The target was the molybdopterin synthase sulfur carrier subunit from unclassified Alphaproteobacteria.

Target sequence (residues cited without a prefix): MNITIQFYGAFRKLGSSQRITCESPSSIAQIKSVLSSILGEGHKALIKDSVMANDTDILPNDYILMKDCTLSILPPVCGG

Starting antibody Fv (heavy chain H: and light chain L:, each numbered sequentially): VH: EVQLEQSGAELMKPGASVKISCKATGYDENDLVSEWIKQRPGHSLEWIGEIDLVEGETYYNEKVKGKVTFTADASSNTAYMQLSSLTSEDSAVYYCARNNWYRRYWGQGTTLTVSS VL: DIELTQSPATLSVTPGDSVSLSCRASQSVELLLHWYQQKSHESPRLLIKYASTLLSGIPSRFSGSGSGTDFTLSINSVETEDFGVYFCQQDDLYTSTFGGGTKLDIK

Folding the sequences together gives this model.
């Protein structure tokens, strides 16, 4: 299963997006874990505190993905 | 391969303003944030802040608030830094930088000399 | 504000020596600590990201270790091309701080 994660806010310092490969099915929590491995474990806390969304909804950590899709990751704002 | 080209050296008087540019060529669409770093002769690197060229979002080092303004032209892939009310403490080499998750790219630096 | 303190300020060695450079943060930065090399009249070059991850194309004689507040850059068997100034950087994707640098000189 191929997931494309669009970067917003502070994540844009690392690029505009990241494609990941993971097992089907996978939870949002598992997607965040894979992303942490790719971007570096130093960003694990930021990724954990960030919101994942699709085109219509914010997706909780236990939400299950079954097929290829595009997600957005939105970090906490820094007062600005 | 990404290359960052900065505008040329500047000789300025105290109290003036200057605008330094940083143009990226060969750039990956994933490299959207331009950072600015100051280095005075014999001193360390000092992070000034950053701008997202597409969204226009900026972050400034608190120590430079009111002195520095970032702007950008996304269509030409060029970031700008304006320094105002120049003093001799602003004399330094100024670098722009961008990174992706693999590498960090630096401009060649722009030397600013503020002389009375 | 996070302060990074590098030590020693200058280290004089002979090619072939092994060295360790220290960077200490005033508060925990977890693994968000990076190392740069800057040679005279050149822009800095990133060597190590996230405390210990060596960038592609950087010689394996460079290594990084540490987490939290205490970090070390090690060069095993210094070569003549390694002389220059080494900076540590903290970067949490919002703000950034650099250390004062360690100058690695030929003895």
């Amino acid at each position: 299963m191929n997931i494309t994660i669009q970067f917003y806010g502070a994540f844009r310092k690392l690029g505009s997006s990241q494609r990941i490969t993971c097992e089907s099915p996978s939870s949002i929590a598992q997607i965040k874990s894979v992303l942490s491995s790719i971007l570096g474990e130093g960003h694990k806390a930021l990724i954990k505190d960030s919101v994942m969304a699709n085109d219509t909804d914010i997706l909780p950590n236990d939400y299950i993905l079954m097929k290829d899709c595009t997600l957005s990751i939105l970090p906490p704002v820094c007062g600005g | 391969e990404v290359q960052l080209e900065q505008s040329g050296a500047e000789l300025m008087k105290p109290g003036a303003s200057v605008k330094i540019s940083c143009k990226a060529t060969g750039y990956d669409e994933n490299d959207l944030v331009s950072e600015w770093i100051k280095q005075r002769p014999g001193h360390s690197l000092e992070w000034i802040g950053e701008i997202d060229l597409v969204e226009g979002e900026t972050y400034y080092n608190e120590k430079v608030k009111g002195k520095v303004t970032f702007t950008a032209d996304a269509s030409s892939n060029t970031a700008y830094m304006q320094l105002s009310s120049l003093t001799s403490e602003d004399s330094a080499v100024y670098y722009c930088a961008r990174n992706n998750w693999y590498r960090r790219y630096w401009g060649q630096g722009t030397t600013l000399t503020v002389s009375s | 504000d996070i302060e990074l303190t590098q030590s020693p300020a200058t280290l004089s060695v002979t090619p072939g020596d092994s060295v360790s450079l220290s960077c200490r943060a005033s508060q925990s930065v977890e693994l968000l600590l990076h190392w740069y090399q800057q040679k005279s009249h050149e822009s800095p070059r990133l060597l190590i990201k996230y405390a210990s991850t060596l960038l592609s194309g950087i010689p394996s004689r460079f290594s990084g270790s540490g987490s939290g507040t205490d970090f070390t850059l090690s060069i095993n068997s210094v070569e003549t091309e390694d002389f220059g100034v080494y900076f540590c950087q903290q970067d949490d994707l919002y703000t950034s701080t650099f250390g004062g640098g360690t100058k690695l000189d030929i003895k």

All structures and effects on binding reported here came from computation, not from experiment.

The first design changed L:Leu32 to Gln in CDR-L1, where the leucine lay against target Gly42. Grafting this change onto the parent, the starting Fv, was predicted to loosen its grip. The glutamine could not be placed reliably. Glycine leaves its backbone exposed, and leucine may have covered that surface better.

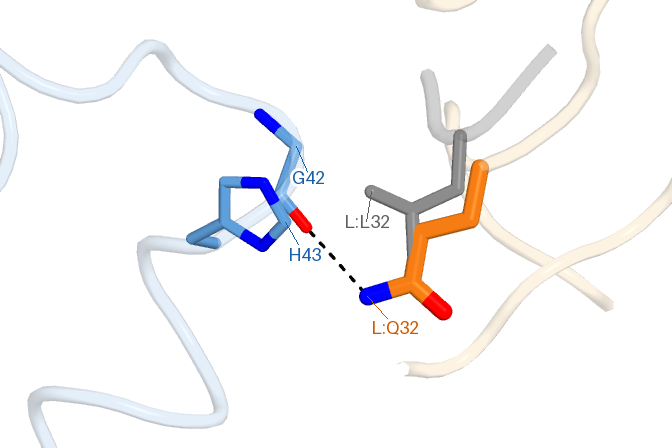
L:Leu32 to Gln near target Gly42 and His43, with the old side chain gray, the new one orange and target residues blue. Each close-up shows one of several predicted models, with close polar atoms joined by dashes; the discussion ignores those that don't recur across predictions.

The next design combined H:Asn30 to Tyr (CDR-H1) with H:Asn99 to Glu (CDR-H3). H:Asn30 had contacted Gly15 and hydrogen-bonded to Ser16, while H:Asn99 had bonded to the Lys13 backbone. Following these changes, the modelled complex was much less stable. Its geometry was uncertain. Disrupted hydrogen bonding was a plausible cause, but neither change could be blamed individually.

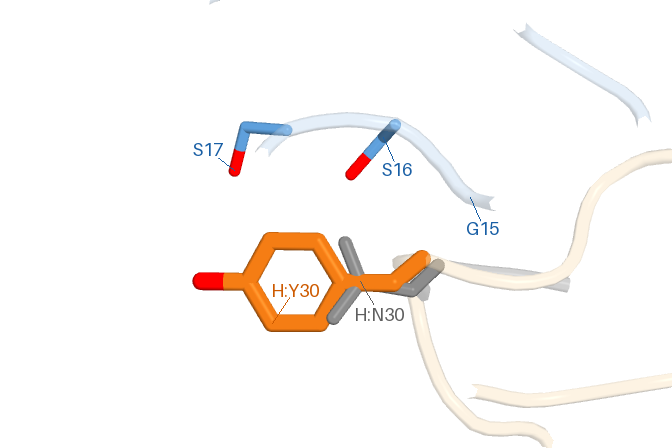
H:Asn30 to Tyr, overlaid on the parent's pose, with target Gly15, Ser16 and Ser17.

Changing L:Leu32 to Phe put an aromatic ring in place of the leucine on Gly42. Versus the parent, this variant was predicted to be a far weaker binder. No dependable binding mode emerged, and hydrophobicity alone was apparently insufficient here.

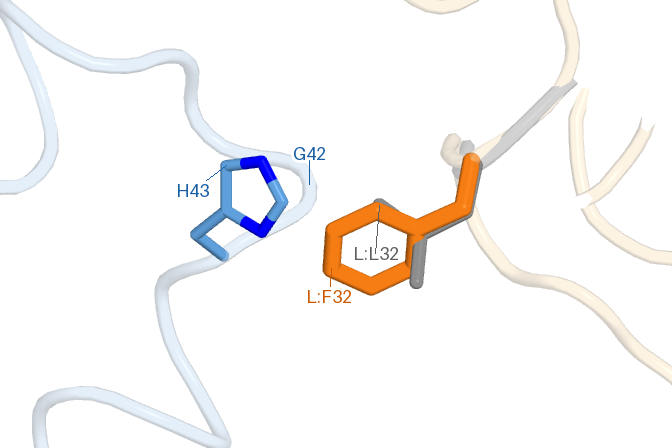
L:Leu32 to Phe, overlaid on the parent's pose, with target Gly42 and His43.

In CDR-H3, the change H:Trp101 to Ile replaced a ring that only grazed Leu14, Gln18 and Ile38. Scoring it suggested better binding, and this design became the parent. The isoleucine packed against Leu14, although H:Asn30 lost contact with Gly15. The smaller aliphatic side chain probably fitted this hydrophobic patch more closely.

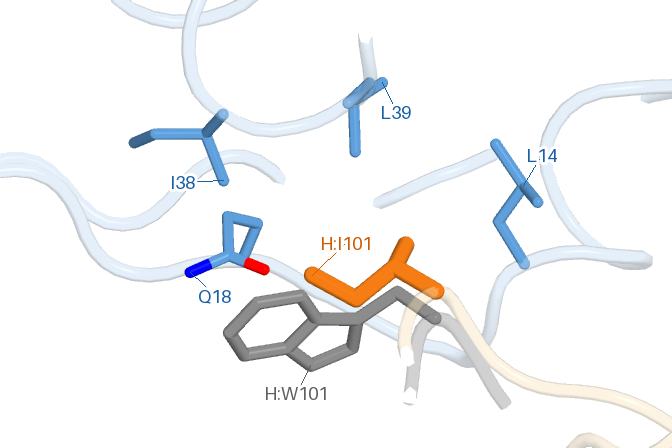
H:Trp101 to Ile with target Leu14, Gln18, Ile38 and Leu39.

H:Asn99 to Asp was then paired with L:Glu30 to His (CDR-L1). The asparagine had bonded to the Lys13 backbone, and the glutamate had brushed Gly42 and Ala45. Grafting both onto the parent greatly loosened its predicted grip. The pose was unresolved. Like glutamate earlier, aspartate lacks an amide donor for a backbone carbonyl, a possible explanation, although neither was tested alone.

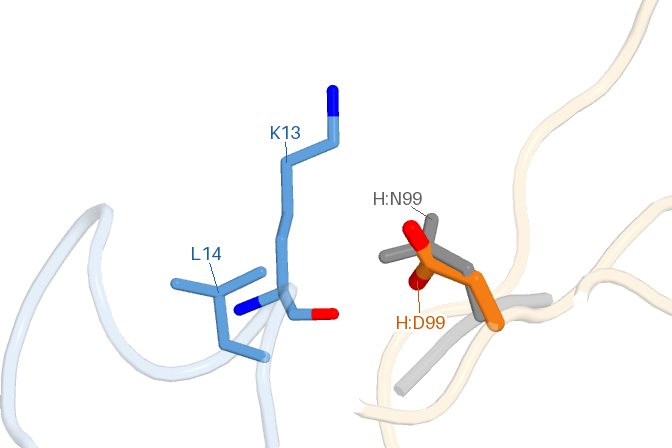
H:Asn99 to Asp, overlaid on the parent's pose, with target Lys13 and Leu14.

L:Tyr50 to Phe removed the hydroxyl from a CDR-L2 residue that both packed against and hydrogen-bonded to His43. Following this change, the computed complex was about equally stable, and the parent was retained. The phenylalanine contacted Gly40, Gly42 and His43, and H:Asn30 regained Gly15. Added packing may have offset the missing bond.

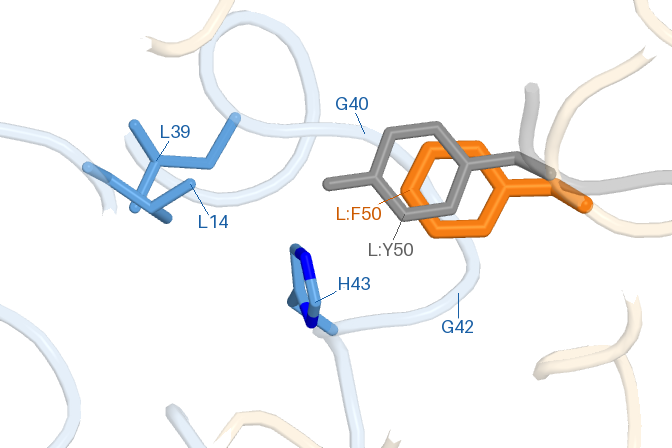
L:Tyr50 to Phe with target Leu39, Gly40, Gly42 and His43.

In CDR-L3, L:Leu93 to Ile altered a side chain nestled among Ala10, Lys13, Leu14 and His43. Versus the parent, the variant was expected to bind much more weakly. Its contacts could not be assigned. Isoleucine matches leucine in size but branches nearer the backbone, so this site probably selected for shape.

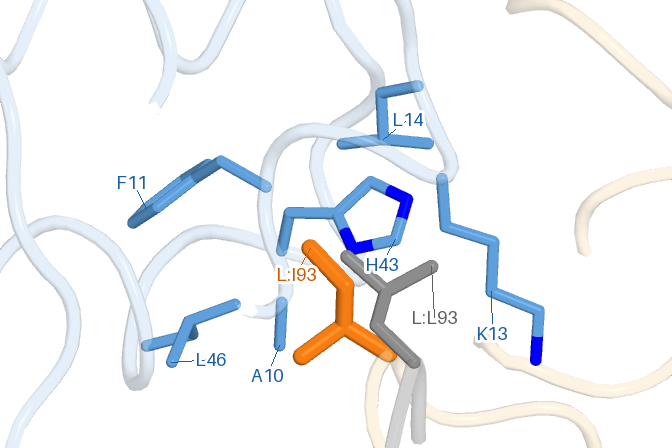
L:Leu93 to Ile with target Ala10, Lys13, Leu14 and His43.

L:Leu32 to Pro returned to the leucine covering Gly42. Scoring this change suggested poorer binding. The proline touched Gly42 and His43, and L:Leu93 additionally reached Phe11. These contacts did not explain the decline, though proline may have constrained the loop unfavorably.

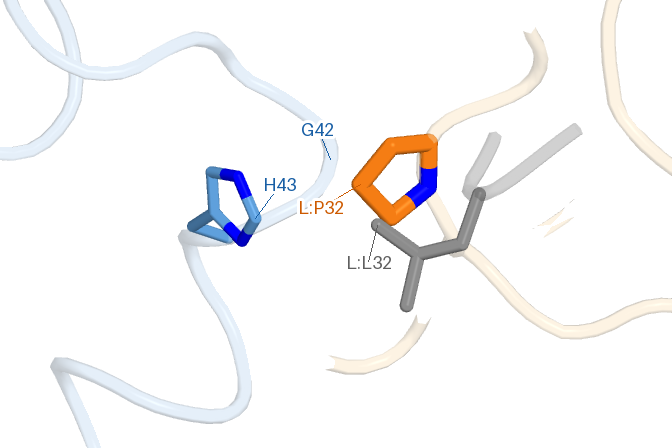
L:Leu32 to Pro with target Gly42 and His43.

L:Asp91 to Glu lengthened a CDR-L3 side chain that formed a salt bridge with Lys13. Grafting it onto the parent was predicted to loosen the grip sharply. No reliable pose resulted. Since the charge was preserved, the extra methylene probably misplaced the carboxylate at a lysine also engaged by H:Glu35 and H:Glu50.

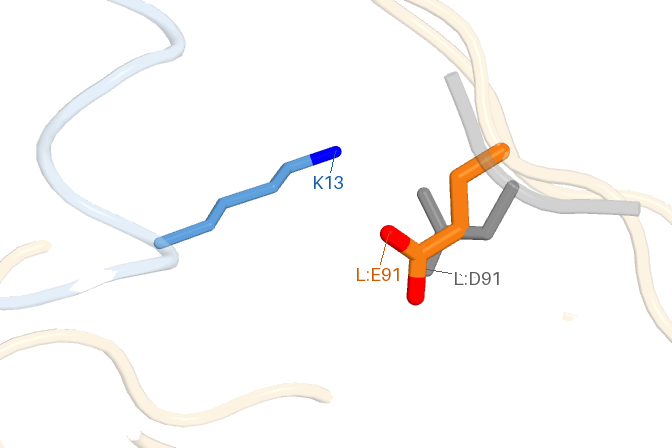
L:Asp91 to Glu with target Lys13.

Another design joined H:Glu35 to Gly (CDR-H1) with L:Leu31 to Val (CDR-L1). The glutamate had packed against Lys13 and formed a salt bridge with it, whereas the leucine had only skimmed Gly42. Following these changes, the modelled complex was less stable. The glycine made no lasting contact, the valine grazed Glu41 and Gly42, and the L:Leu93 backbone gained a hydrogen bond to Lys13. The lost salt bridge was the likelier cause, though it was not isolated.

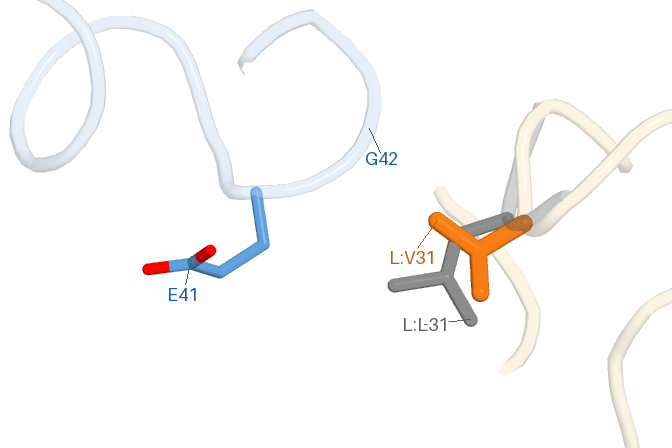
L:Leu31 to Val with target Glu41 and Gly42.

H:Glu35 to Asn together with L:Leu93 to Val altered two neighbors of Lys13, the acid paired with it and the leucine lying between it, Ala10, Leu14 and His43. Versus the parent, this variant was predicted to be a much weaker binder. Its placement was uncertain. Either the missing charge or the shorter, β-branched side chain could have been responsible.

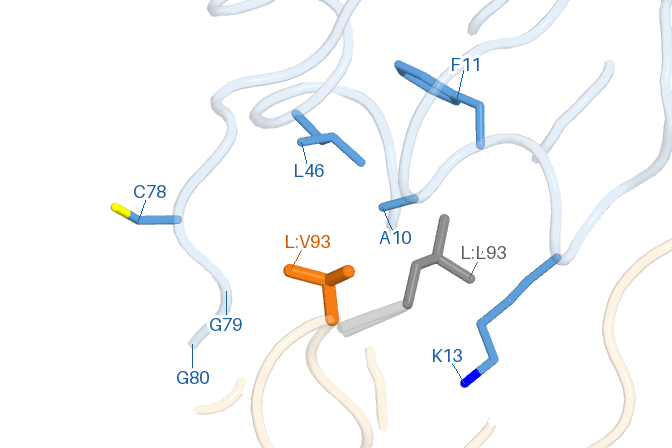
L:Leu93 to Val, overlaid on the parent's pose, with target Ala10, Phe11, Lys13 and Leu46.

H:Asn100 to Ser (CDR-H3) was combined with L:Leu32 to Lys. The asparagine had lightly touched Lys13 and Leu14, and the leucine had rested on Gly42. Scoring the pair suggested far poorer binding. Neither new residue could be positioned with confidence. The result fitted a preference for leucine at L:32, but the serine may also have contributed.

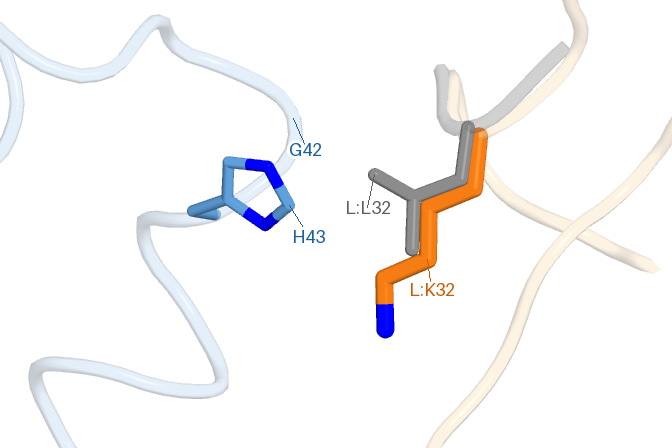
L:Leu32 to Lys, overlaid on the parent's pose, with target Gly42 and His43.

L:Leu32 to Arg placed a long, charged side chain at the same Gly42 contact. Grafting it onto the parent loosened the predicted grip. The arginine hydrogen-bonded to the Gly42 backbone and packed against Gly42 and His43. These gains apparently did not make up for leucine's compact, nonpolar fit.

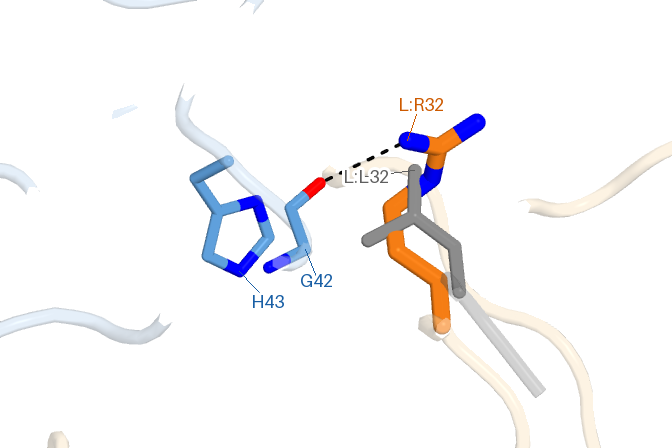
L:Leu32 to Arg with target Gly42 and His43.

H:Glu57 to Ile (CDR-H2) was paired with L:Leu31 to Asp. The glutamate had no persistent target contact, and the leucine met Gly42 only marginally. Following these changes, the computed complex was more stable, and both were carried forward. The isoleucine made no steady contact, but the aspartate packed against Gly40 and Glu41 and hydrogen-bonded to the backbone of Glu41 and Gly42. Elsewhere, H:Ile101 gained a main-chain bond with Leu14, L:Glu30 closed on Gly42 and L:Leu32 reached His43, while L:Tyr50 released His43 and L:Tyr94 lost its bond to the Pro76 backbone. The carboxylate may have capped exposed amides at the start of a target helix, although the pairing left the credit uncertain.

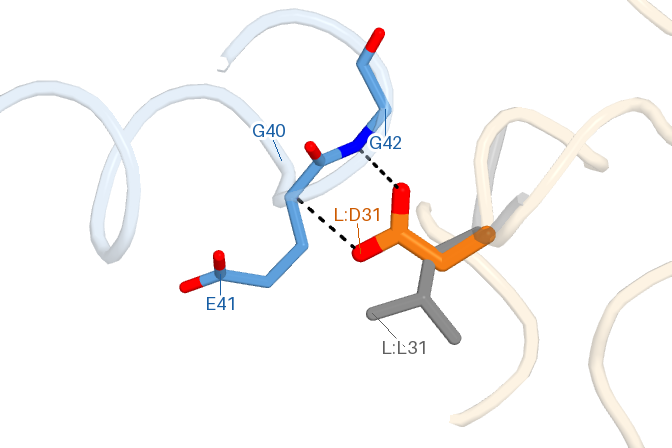
L:Leu31 to Asp, with the parent overlaid on the new pose, near target Gly40, Glu41 and Gly42.

H:Asn30 to Asp put a charge on the residue hydrogen-bonded to Ser16. Versus the parent, the variant was predicted to be about as good a binder, and it was not adopted. The aspartate kept that bond and added one between the two backbones. Either side chain can accept a hydrogen bond, which may explain the tolerance.

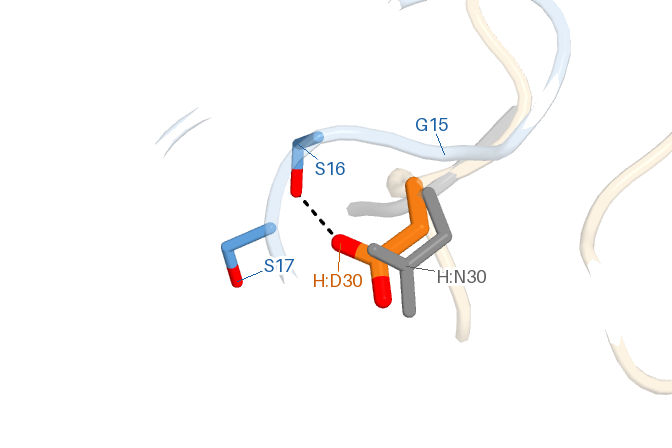
H:Asn30 to Asp with target Gly15, Ser16 and Ser17.

In CDR-H1, H:Asp31 to Leu accompanied H:Leu32 to Pro. The aspartate had no steady target contact, and the original leucine only brushed Arg12. Scoring this design suggested better binding, and both changes were kept. The new leucine also lacked lasting contacts, whereas the proline packed against Arg12 and Gly15. Closer packing and a stiffer loop may have helped, but the two changes were not separated.

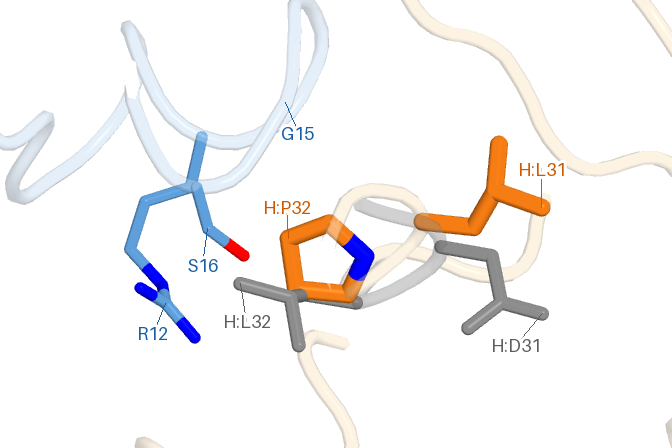
H:Asp31 to Leu and H:Leu32 to Pro with target Arg12, Gly15 and Ser16.

This design was the best overall, carrying H:Asp31 to Leu, H:Leu32 to Pro, H:Glu57 to Ile, H:Trp101 to Ile and L:Leu31 to Asp. It was predicted to bind far better than the starting Fv, with moderate confidence in the modelled interface.

Final sequence: VH: EVQLEQSGAELMKPGASVKISCKATGYDENLPVSEWIKQRPGHSLEWIGEIDLVEGITYYNEKVKGKVTFTADASSNTAYMQLSSLTSEDSAVYYCARNNIYRRYWGQGTTLTVSS VL: DIELTQSPATLSVTPGDSVSLSCRASQSVEDLLHWYQQKSHESPRLLIKYASTLLSGIPSRFSGSGSGTDFTLSINSVETEDFGVYFCQQDDLYTSTFGGGTKLDIK

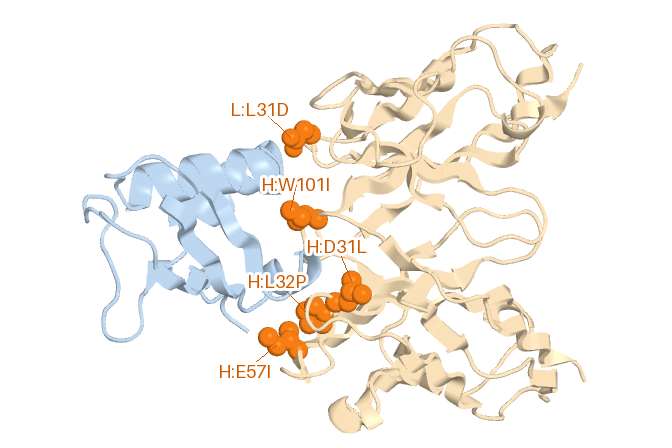
The whole final complex, with the target pale blue, the binder pale orange and side chains that differ from the start shown as orange spheres.

Overall, the predictions favored acidic side chains around two basic residues on one target helix. H:Glu35, H:Glu50 and the short L:Asp91 engaged Lys13, while H:Asp52 and H:Glu55, which were never varied, engaged Arg12. Nonpolar contacts favored specific shapes: leucine at L:93 among Ala10, Phe11, Lys13, Leu14 and His43, leucine at L:32 over Gly42 and His43, and isoleucine at H:101 against Leu14 and Leu39. Proline at H:32 appeared to suit Arg12 and Gly15. Exposed target backbone was met by short polar residues, namely Asn at H:99, Asn or Asp at H:30 and Asp at L:31, and either Tyr or Phe was tolerated at L:50.

The predictions argued against lengthening L:Asp91, β-branching at L:93 and every tested replacement of L:Leu32. Removing the charge at H:35 or adding one at H:99 also appeared unfavorable, although that evidence came only from paired changes.